The target is a flavodoxin-like domain-containing protein from the bacterial candidate phyla. Its binding site is made mostly of loops, where aromatic and other hydrophobic side chains lie beside asparagines and positively charged residues.

Target sequence: MNILIVYYSLTNVTKNVVEIFKENLSKKHSVSLFELKTEPEFKNNNIKKDFKIVGLPDIKGFDIVLVGGPVWAFGADFPILKFLESVENVKGKEFILFVTMAFPFKWMGGSRALSMMEKFLKEKDGKVLQKFCINRMFKNVEKEAKKISENIISLIKT

Starting binder, an 86-residue miniprotein: NQVEEFLTTVEITVNAIEGISDEKKEKFIRLARRYVRAAAKGPKKGKKEAEKILKKLRELAKDSKDLQMVILGTRLFMKMYHEANQ

Structure prediction before any mutation:
């Protein structure tokens, strides 16, 4: 299958997860990465909703699209939300969603972030196959990302 | 280190909250860093300093449910941090 991973990463945590996904999924599939970039570029001390995404991926040619980024303010990050709001060719397309978070429990933003992302896709008649939350405090992120990669491989065989 | 990675998360989370002035965000983040670093000295060492700062954080967050959630998440992080490092 042709897999696209669309992601945003401010502090490289999500980027590292995506690199593990690419390594493991590439054993059986064609995997392309697209990192969302913004203008102005976000900084840890400068996060504003007044920004533009620099370039948008065309998802039309992909069988499965993974979409993910960090949890911000107990919801999905602003770049991912803006991508999902504007993305075209969603009808009937299959998606897998993931978020990275640092607070200890999914109810502290992980579940809400995934629900916000899913809402945009379902409103456009996209199909969300699965959702994942990766906690990066007190967990081995690499082990969790490998486990999720294996779940994705198993999921898309059927 | 885990404390500094967590403090980066606090900075990003607070800065992403809507409806709070930049001045208030900066003050909250500064106090949160002081709180976490005081509490990280140990569950007993630094406790009085951390409790003093926590009162300031709660006062600053009194009208913001989002900032109150950051305080809760930070306290939960510190509890788990101490349990993992006993």
């Amino acid at each position: 299958m042709n897999i696209l991973i669309v992601y945003y990463s401010l502090t490289n945590v999500t980027k590292n997860v995506v690199e593990i996904f690419k390594e493991n999924l590439s054993k059986k599939h064609s995997v392309s990465l697209f990192e969302l970039k913004t203008e102005p570029e976000f900084k840890n001390n400068n996060i504003k909703k007044d920004f533009k995404i620099v370039g948008l991926p065309d998802i039309k040619g992909f069988d499965i699209v993974l979409v993910g980024g960090p949890v911000w303010a107990f919801g999905a990050d602003f770049p991912i939300l803006k991508f999902l709001e504007s993305v075209e060719n969603v009808k009937g397309k299959e998606f897998i969603l993931f978020v990275t978070m640092a607070f200890p429990f999914k109810w502290m933003g992980g579940s809400r972030a995934l629900s916000m992302m899913e809402k945009f896709l379902k409103e456009k008649d996209g199909k969300v196959l699965q959702k994942f939350c990766i906690n990066r405090m007190f967990k081995n992120v690499e082990k969790e990302a490998k486990k999720i990669s294996e779940n994705i491989i198993s999921l898309i065989k059927t | 280190n885990q404390v500094e990675e967590f403090l980066t998360t606090v900075e990003i989370t607070v800065n992403a909250i809507e409806g709070i002035s930049d001045e208030k965000k900066e003050k909250f983040i500064r106090l949160a860093r002081r709180y976490v670093r005081a509490a990280a000295k140990g569950p007993k060492k630094g406790k009085k300093e951390a409790e003093k700062i926590l009162k300031k954080l709660r006062e600053l967050a009194k009208d913001s449910k989002d900032l109150q959630m950051v305080i809760l998440g930070t306290r939960l992080f510190m509890k788990m941090y101490h349990e993992a490092n006993q």

The binder meets the site mainly through helices 1 and 4. All structures and binding effects described here come from computation rather than experiment. Each round mutates the current lead, which at first is the starting binder.

Can I order A84L without worrying about losing predicted binding? Yes, binding is expected to hold steady. Ala84 in binder helix 4 rests against the target's Phe138, and leucine does the same, while the binder's Gln2 loses touch with that ring. The larger side chain seems to bring no net gain, so the current lead stays.

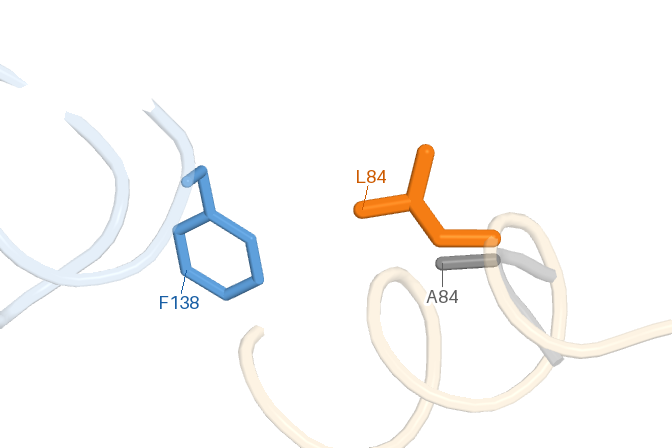
A84L beside the target's Phe138, with the old side chain in gray, the new one in orange and target residues in blue. Each close-up shows one of several predicted models, with close polar atoms joined by dashes; the description keeps to bonds found in a majority of the models.

Does the A16L variant represent an improvement in predicted binding? No, it is a regression, and Ala16 stays. This helix 1 alanine touches the target's Trp72, and leucine also reaches Ile47, Ala73 and Phe78. However, the binder's Asn15 loses its hydrogen bond to the backbone of target Asn44. The extra bulk probably nudges the helix out of place.

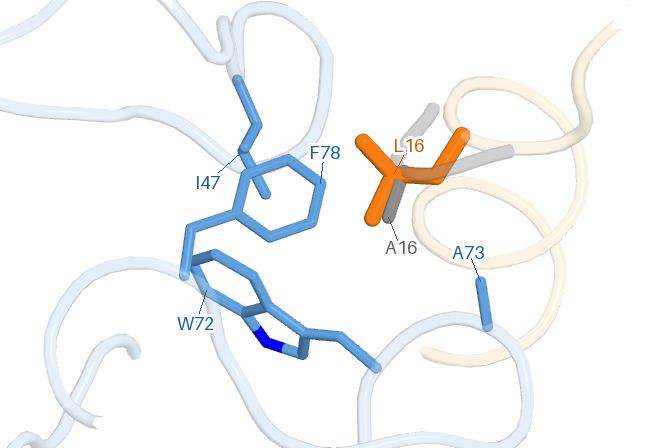
A16L with the target's Ile47, Trp72, Ala73 and Phe78.

Do F6Y, I12A and D22G undermine what the current lead does well? Yes, predicted binding falls sharply, and they are discarded. The variant cannot be placed reliably on the target, so only the old contacts offer clues. In helix 1, Phe6 lies against target Phe103 and Met137, and Ile12 nestles among Leu10, Asn44, Ile47 and Trp72. Asp22 in binder helix 2 forms a salt bridge with target Lys48. Shrinking the isoleucine or removing the charge could each be costly, but the blame cannot be divided among the mutations.

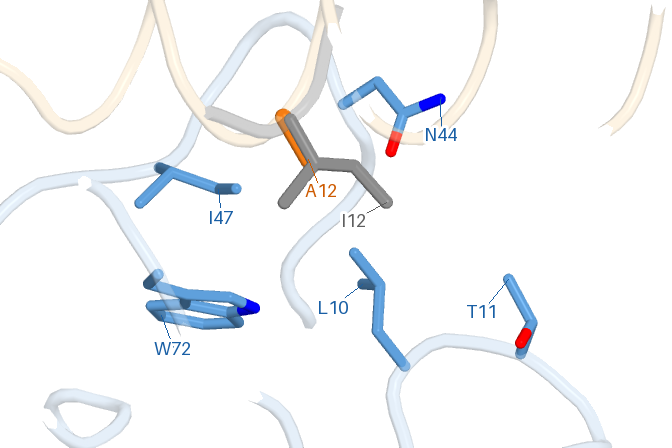
I12A with the target's Leu10, Thr11, Asn44, Ile47 and Trp72.

Do E11R, I17Y and F77M reduce predicted binding? Yes, they reduce it, and none is kept. Arginine at binder position 11 moves from target Asn44 to Asn45, and the binder's Asn15 shifts its hydrogen bond the same way. In the loop after helix 1, tyrosine lies against target Ala73 and Phe74, where Ile17 only grazed Ala73. In helix 4, Met77 keeps target Phe138 but gives up Met137. The weakened grip around Asn44 may contribute, though no mutation is isolated.

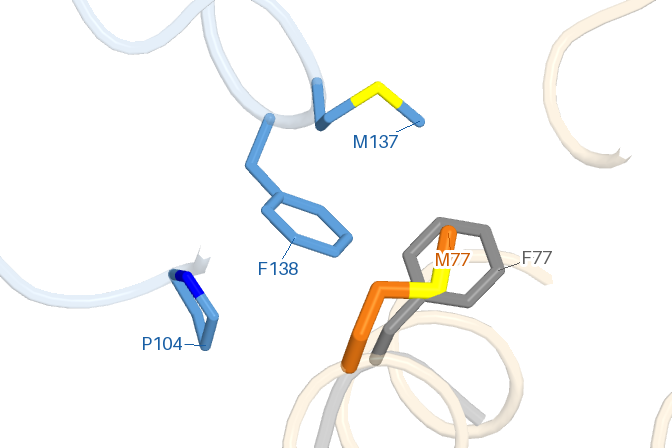
F77M with the target's Pro104, Met137 and Phe138.

True or false: the E11I variant is predicted to bind less tightly than the current lead. False; the two are roughly equal, and Glu11 stays. Glutamate and isoleucine both lean on the target's Asn44 from helix 1, which suggests that this contact does not need a charge.

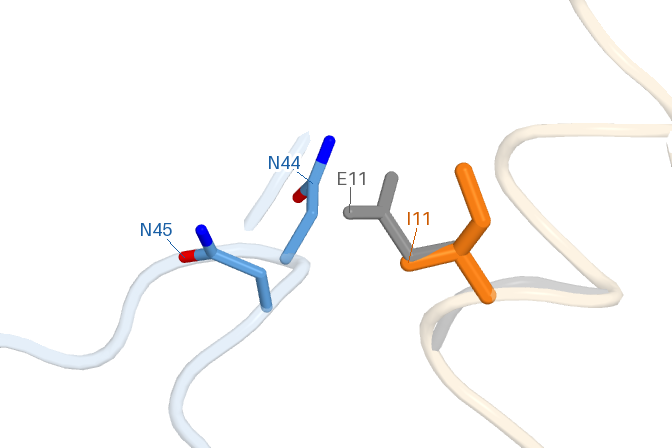
E11I with the target's Asn44 and Asn45.

Can I order G73L and expect binding to be preserved? No, predicted binding drops, so the glycine remains. Gly73 in binder helix 4 only skims target Phe103, Pro104 and Met108. Leucine presses against Phe74, Phe103 and Met108, but the binder's Met69 loses Met108. What looks like a gap to fill may be the clearance that lets the helix lie close.

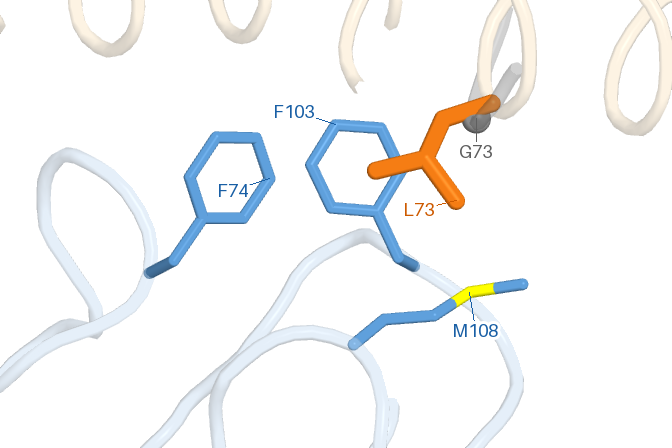
G73L with the target's Phe74, Phe103 and Met108.

Do A16T, M69E and V70I together improve predicted binding? No, they are a large regression and are dropped. Threonine at binder position 16 adds target Ile47 and Phe78 to Trp72. In helix 4, Ile70 touches target Phe74 as valine did, while Glu69 keeps Phe74 but loses methionine's contacts with Trp107 and Met108. The salt bridge from binder Asp22 to target Lys48 also disappears. A charge on a hydrophobic patch and crowding at position 16 are both plausible causes.

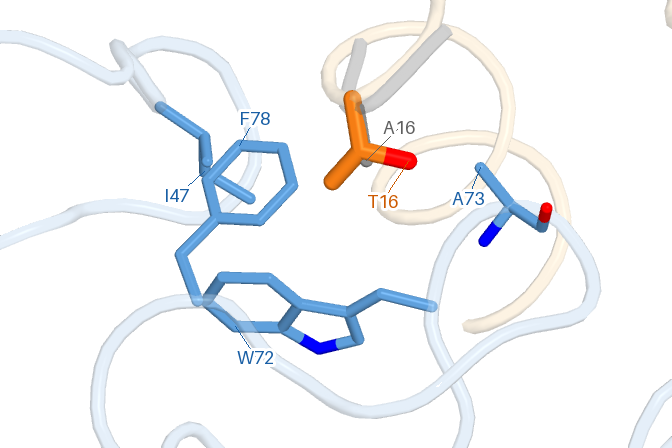
A16T with the target's Ile47, Trp72, Ala73 and Phe78.

Does T9N undermine the current lead's predicted binding? No, it builds on it, and the variant becomes the current lead. At this helix 1 position, threonine and asparagine both touch target Ala102 and hydrogen bond to Arg136, so the contacts do not explain the gain. Asparagine lacks threonine's branch next to the backbone and might simply fit more comfortably.

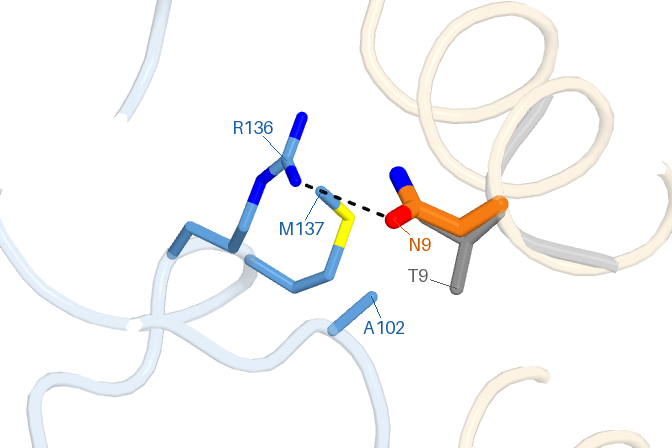
T9N with the target's Ala102, Arg136 and Met137.

Do E5D and E18D reduce predicted binding? No, they increase it, and both are carried forward. Each shortens an acidic side chain while keeping its charge. Asp5 in helix 1 retains the salt bridge to target Arg136 and the contact with Met137. Asp18 in the following loop retains the salt bridge to target Lys49 but no longer lies along it, and the binder's Asn9 loses its hydrogen bond to Arg136. No new contact accounts for the gain, though shorter side chains may give up less freedom when they pair.

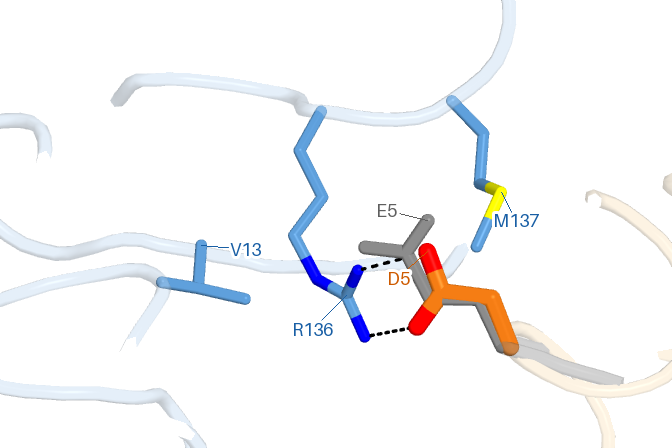
E5D with the target's Val13, Arg136 and Met137.

True or false: with Q2F, N15I and D18E, the binder is predicted to hold less tightly than the current lead. True, much less tightly, and the set is rejected. Phe2, at the start of helix 1, adds target Met137 to glutamine's contact with Phe138, and Glu18 lies along target Lys49 again, still salt-bridged. Ile15 keeps target Asn45 but loses Ile47 and cannot make asparagine's hydrogen bond to the Asn44 backbone. That missing bond is a likely contributor, although this round does not isolate it.

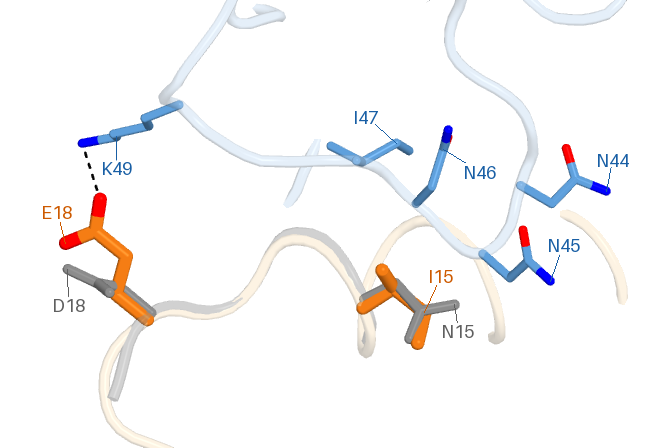
N15I and D18E with the target's Asn44, Asn45, Ile47 and Lys49.

Can I order Q2K, I17F and F77T without worrying about predicted binding? Yes, it should improve, and all three enter the current lead. Lys2 trades glutamine's contact with target Phe138 for Met137 and hydrogen bonds to the backbone of Arg136 and Lys139, whose carbonyls suit its amino group. Phe17 settles against target Ala73 and Phe74, which isoleucine hardly reached. Thr77 keeps target Met137 and Phe138 with less bulk. Nearby, the binder's Thr13 exchanges packing on target Phe74 and Phe103 for a hydrogen bond to the Ala73 backbone. The new bonds may explain the gain, but the credit belongs to the set.

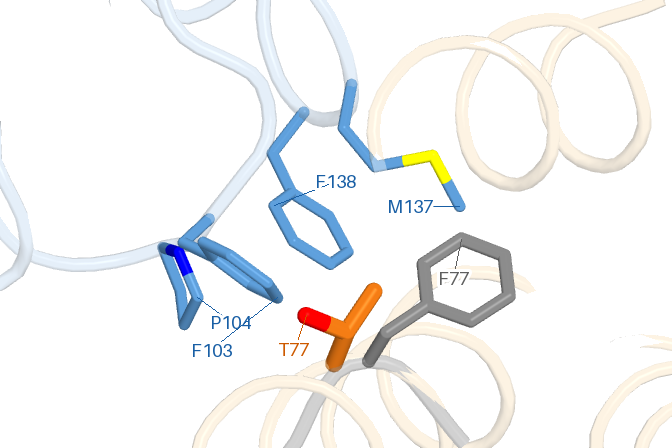
F77T with the target's Phe103, Pro104, Met137 and Phe138.

Is the A16M variant an improvement in predicted binding? No, it is a large regression, and alanine stays. The binder's Ala16 now sits against target Ile47 and Phe78. Methionine adds Trp72 and Ala73, but binder Asn15 loses Ile47 and binder Phe17 loses Ala73. Even a flexible side chain appears to make room here at its neighbours' expense.

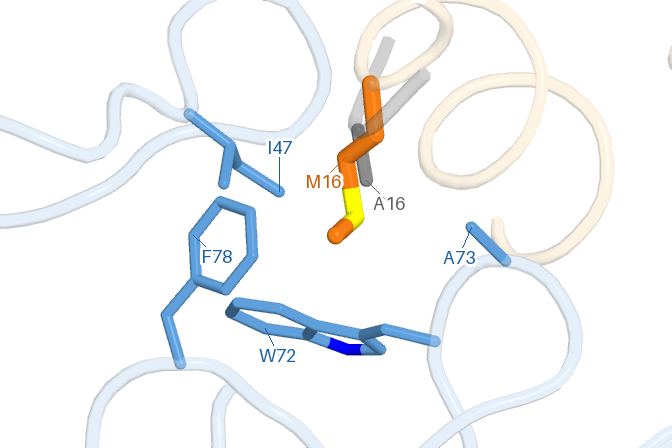
A16M with the target's Ile47, Trp72, Ala73 and Phe78.

Do F17L and L76F undermine the current lead's predicted binding? No, the variant keeps pace, though it is not adopted. Leu17 covers target Ala73 and Phe74 as phenylalanine did, and Phe76 in helix 4 takes over leucine's contact with target Phe105. The binder's Thr13 also regains target Phe74. Both positions seem to accept either hydrophobic side chain, unless opposing effects cancel.

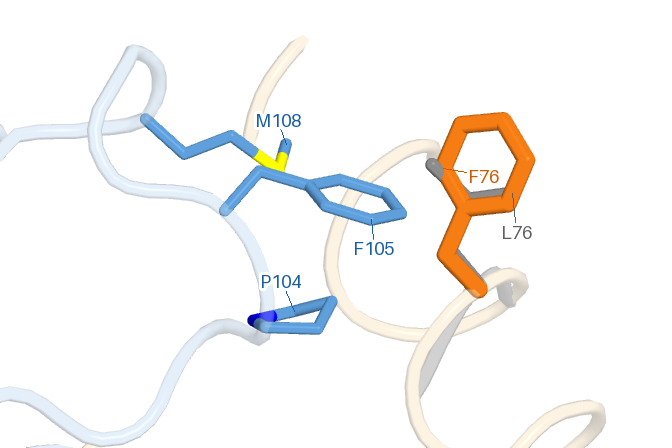
L76F with the target's Pro104, Phe105 and Met108.

Do D5Q, A16L and G73W reduce predicted binding? Yes, greatly, and none is retained. Neutral Gln5 gives up the salt bridge and only brushes target Arg136 and Val13. Leu16 again spreads across target Ile47, Trp72, Ala73 and Phe78, while the binder's new Trp73 reaches target Phe74, Phe103, Trp107 and Met108. Binder Thr13 loses its hydrogen bond to the target backbone. The lost charge and crowding at two tight spots probably combine.

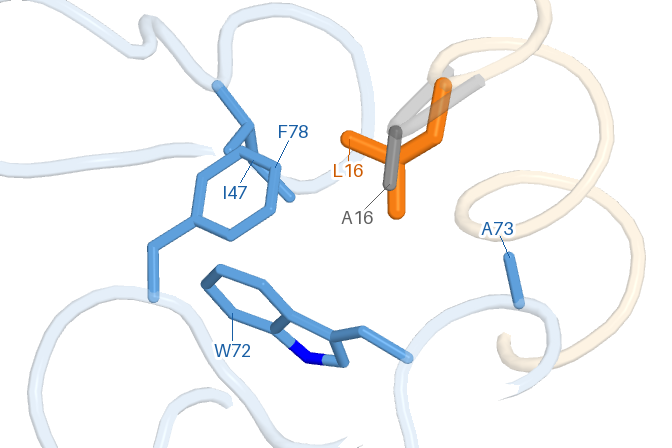
A16L with the target's Ile47, Trp72, Ala73 and Phe78.

True or false: A16E with Y81W is predicted to bind less tightly than the current lead. True, by a wide margin, so both are set aside. Glu16 pushes a charge among target Ile47, Trp72, Ala73 and Phe78, with no positive partner, and binder Glu11 and Ile12 both lose target Asn44. In helix 4, Trp81 adds target Phe138 to tyrosine's contact with Met137. Given the earlier results at position 16, glutamate is the likelier cause.

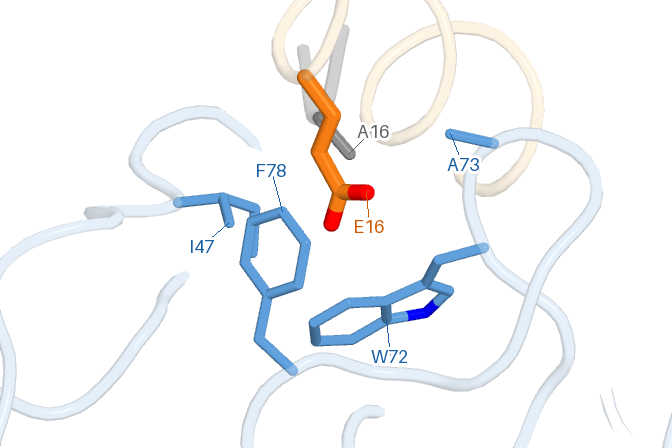
A16E with the target's Ile47, Trp72, Ala73 and Phe78.

Can I order K2F and M69E without losing predicted binding? No, it likely drops, and the current lead stands. Phe2 touches target Met137 and Phe138 but cannot make lysine's hydrogen bonds, and binder Asp5 loses its salt bridge to Arg136. Glu69 again keeps target Phe74 while leaving Trp107 and Met108. Both mutations seem mismatched, one putting a ring where a hydrogen-bond donor was and the other an acid on a greasy surface.

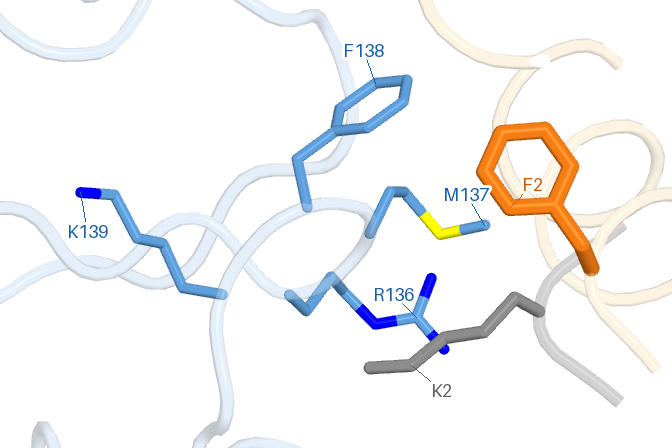
K2F with the target's Arg136, Met137, Phe138 and Lys139.

Do F6H, T74M and T77N represent an improvement in predicted binding? No, a regression, and they are not kept. The more polar His6 holds target Phe103 and Met137 but loses Ala102. Binder position 74 in helix 4 just grazes Phe103 with either side chain. Asn77 keeps target Phe138 and swaps Met137 for a hydrogen bond to the Ala102 backbone, while binder Lys2 and Thr13 lose their bonds to target Lys139 and Ala73. The new bond apparently does not repay these losses.

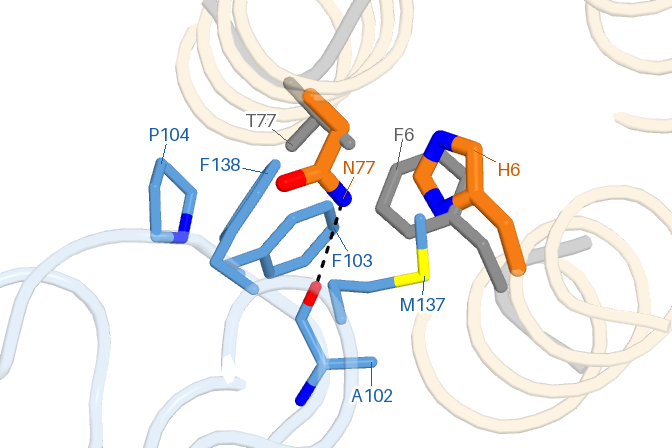
T77N and F6H with the target's Ala102, Phe103, Met137 and Phe138.

Do A16S, D18L and V70F undermine the current lead's predicted binding? Yes, they weaken it and are left out. Ser16 trades target Ile47 and Phe78 for Trp72 and a hydrogen bond to the Ala73 backbone, while binder Thr13 loses its own bond there. Leu18 touches target Lys49 but cannot pair with its charge, and Phe70 shifts from valine's partner, target Phe74, to Phe103. The lost salt bridge may matter, though any of these mutations could contribute.

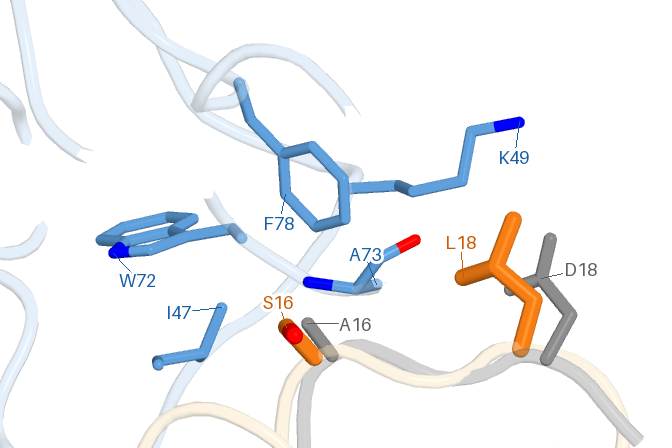
A16S and D18L with the target's Ile47, Lys49, Trp72, Ala73 and Phe78.

The best design overall carries Q2K, E5D, T9N, I17F, E18D and F77T. It is predicted to bind far better than the starting binder, with a confidently modelled interface.

Final sequence: NKVEDFLTNVEITVNAFDGISDEKKEKFIRLARRYVRAAAKGPKKGKKEAEKILKKLRELAKDSKDLQMVILGTRLTMKMYHEANQ

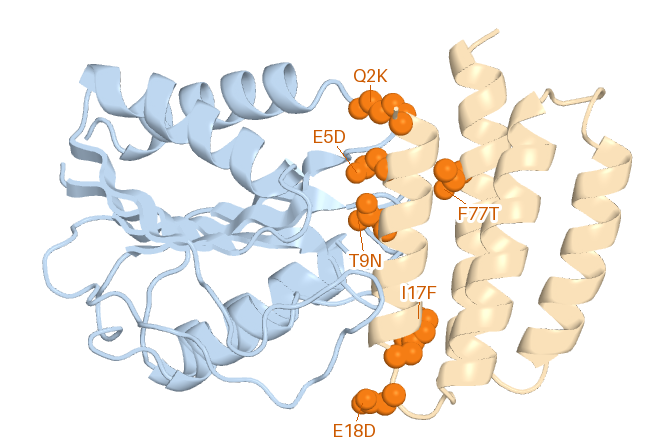
The final complex, with the target in pale blue, the binder in pale orange and the side chains that differ from the start as orange spheres.

What does this target want from a binder? The predictions favor hydrophobic side chains on its aromatic loops: binder Phe6 against target Phe103 and Met137, Ile12 against Ile47 and Trp72, and Met69 against Phe74, Trp107 and Met108. Phenylalanine or leucine appears to serve at binder positions 17 and 76, and threonine suffices at 77.

Around that packing, they favor polar partners. Binder Asp5, Asp18 and Asp22 pair with target Arg136, Lys49 and Lys48, while binder Lys2, Thr13 and Asn15 hydrogen bond to the target's loop backbone. Asparagine is preferred to threonine at position 9. Many of these preferences rest on mutations made together, so they are less certain individually.

The clearest lesson from the predictions is to keep binder Ala16 and Gly73 small, since larger side chains there touch more of the target yet fare worse. They also disfavor acids at positions 16 and 69, and trading salt bridges or hydrogen bonds for hydrophobic bulk.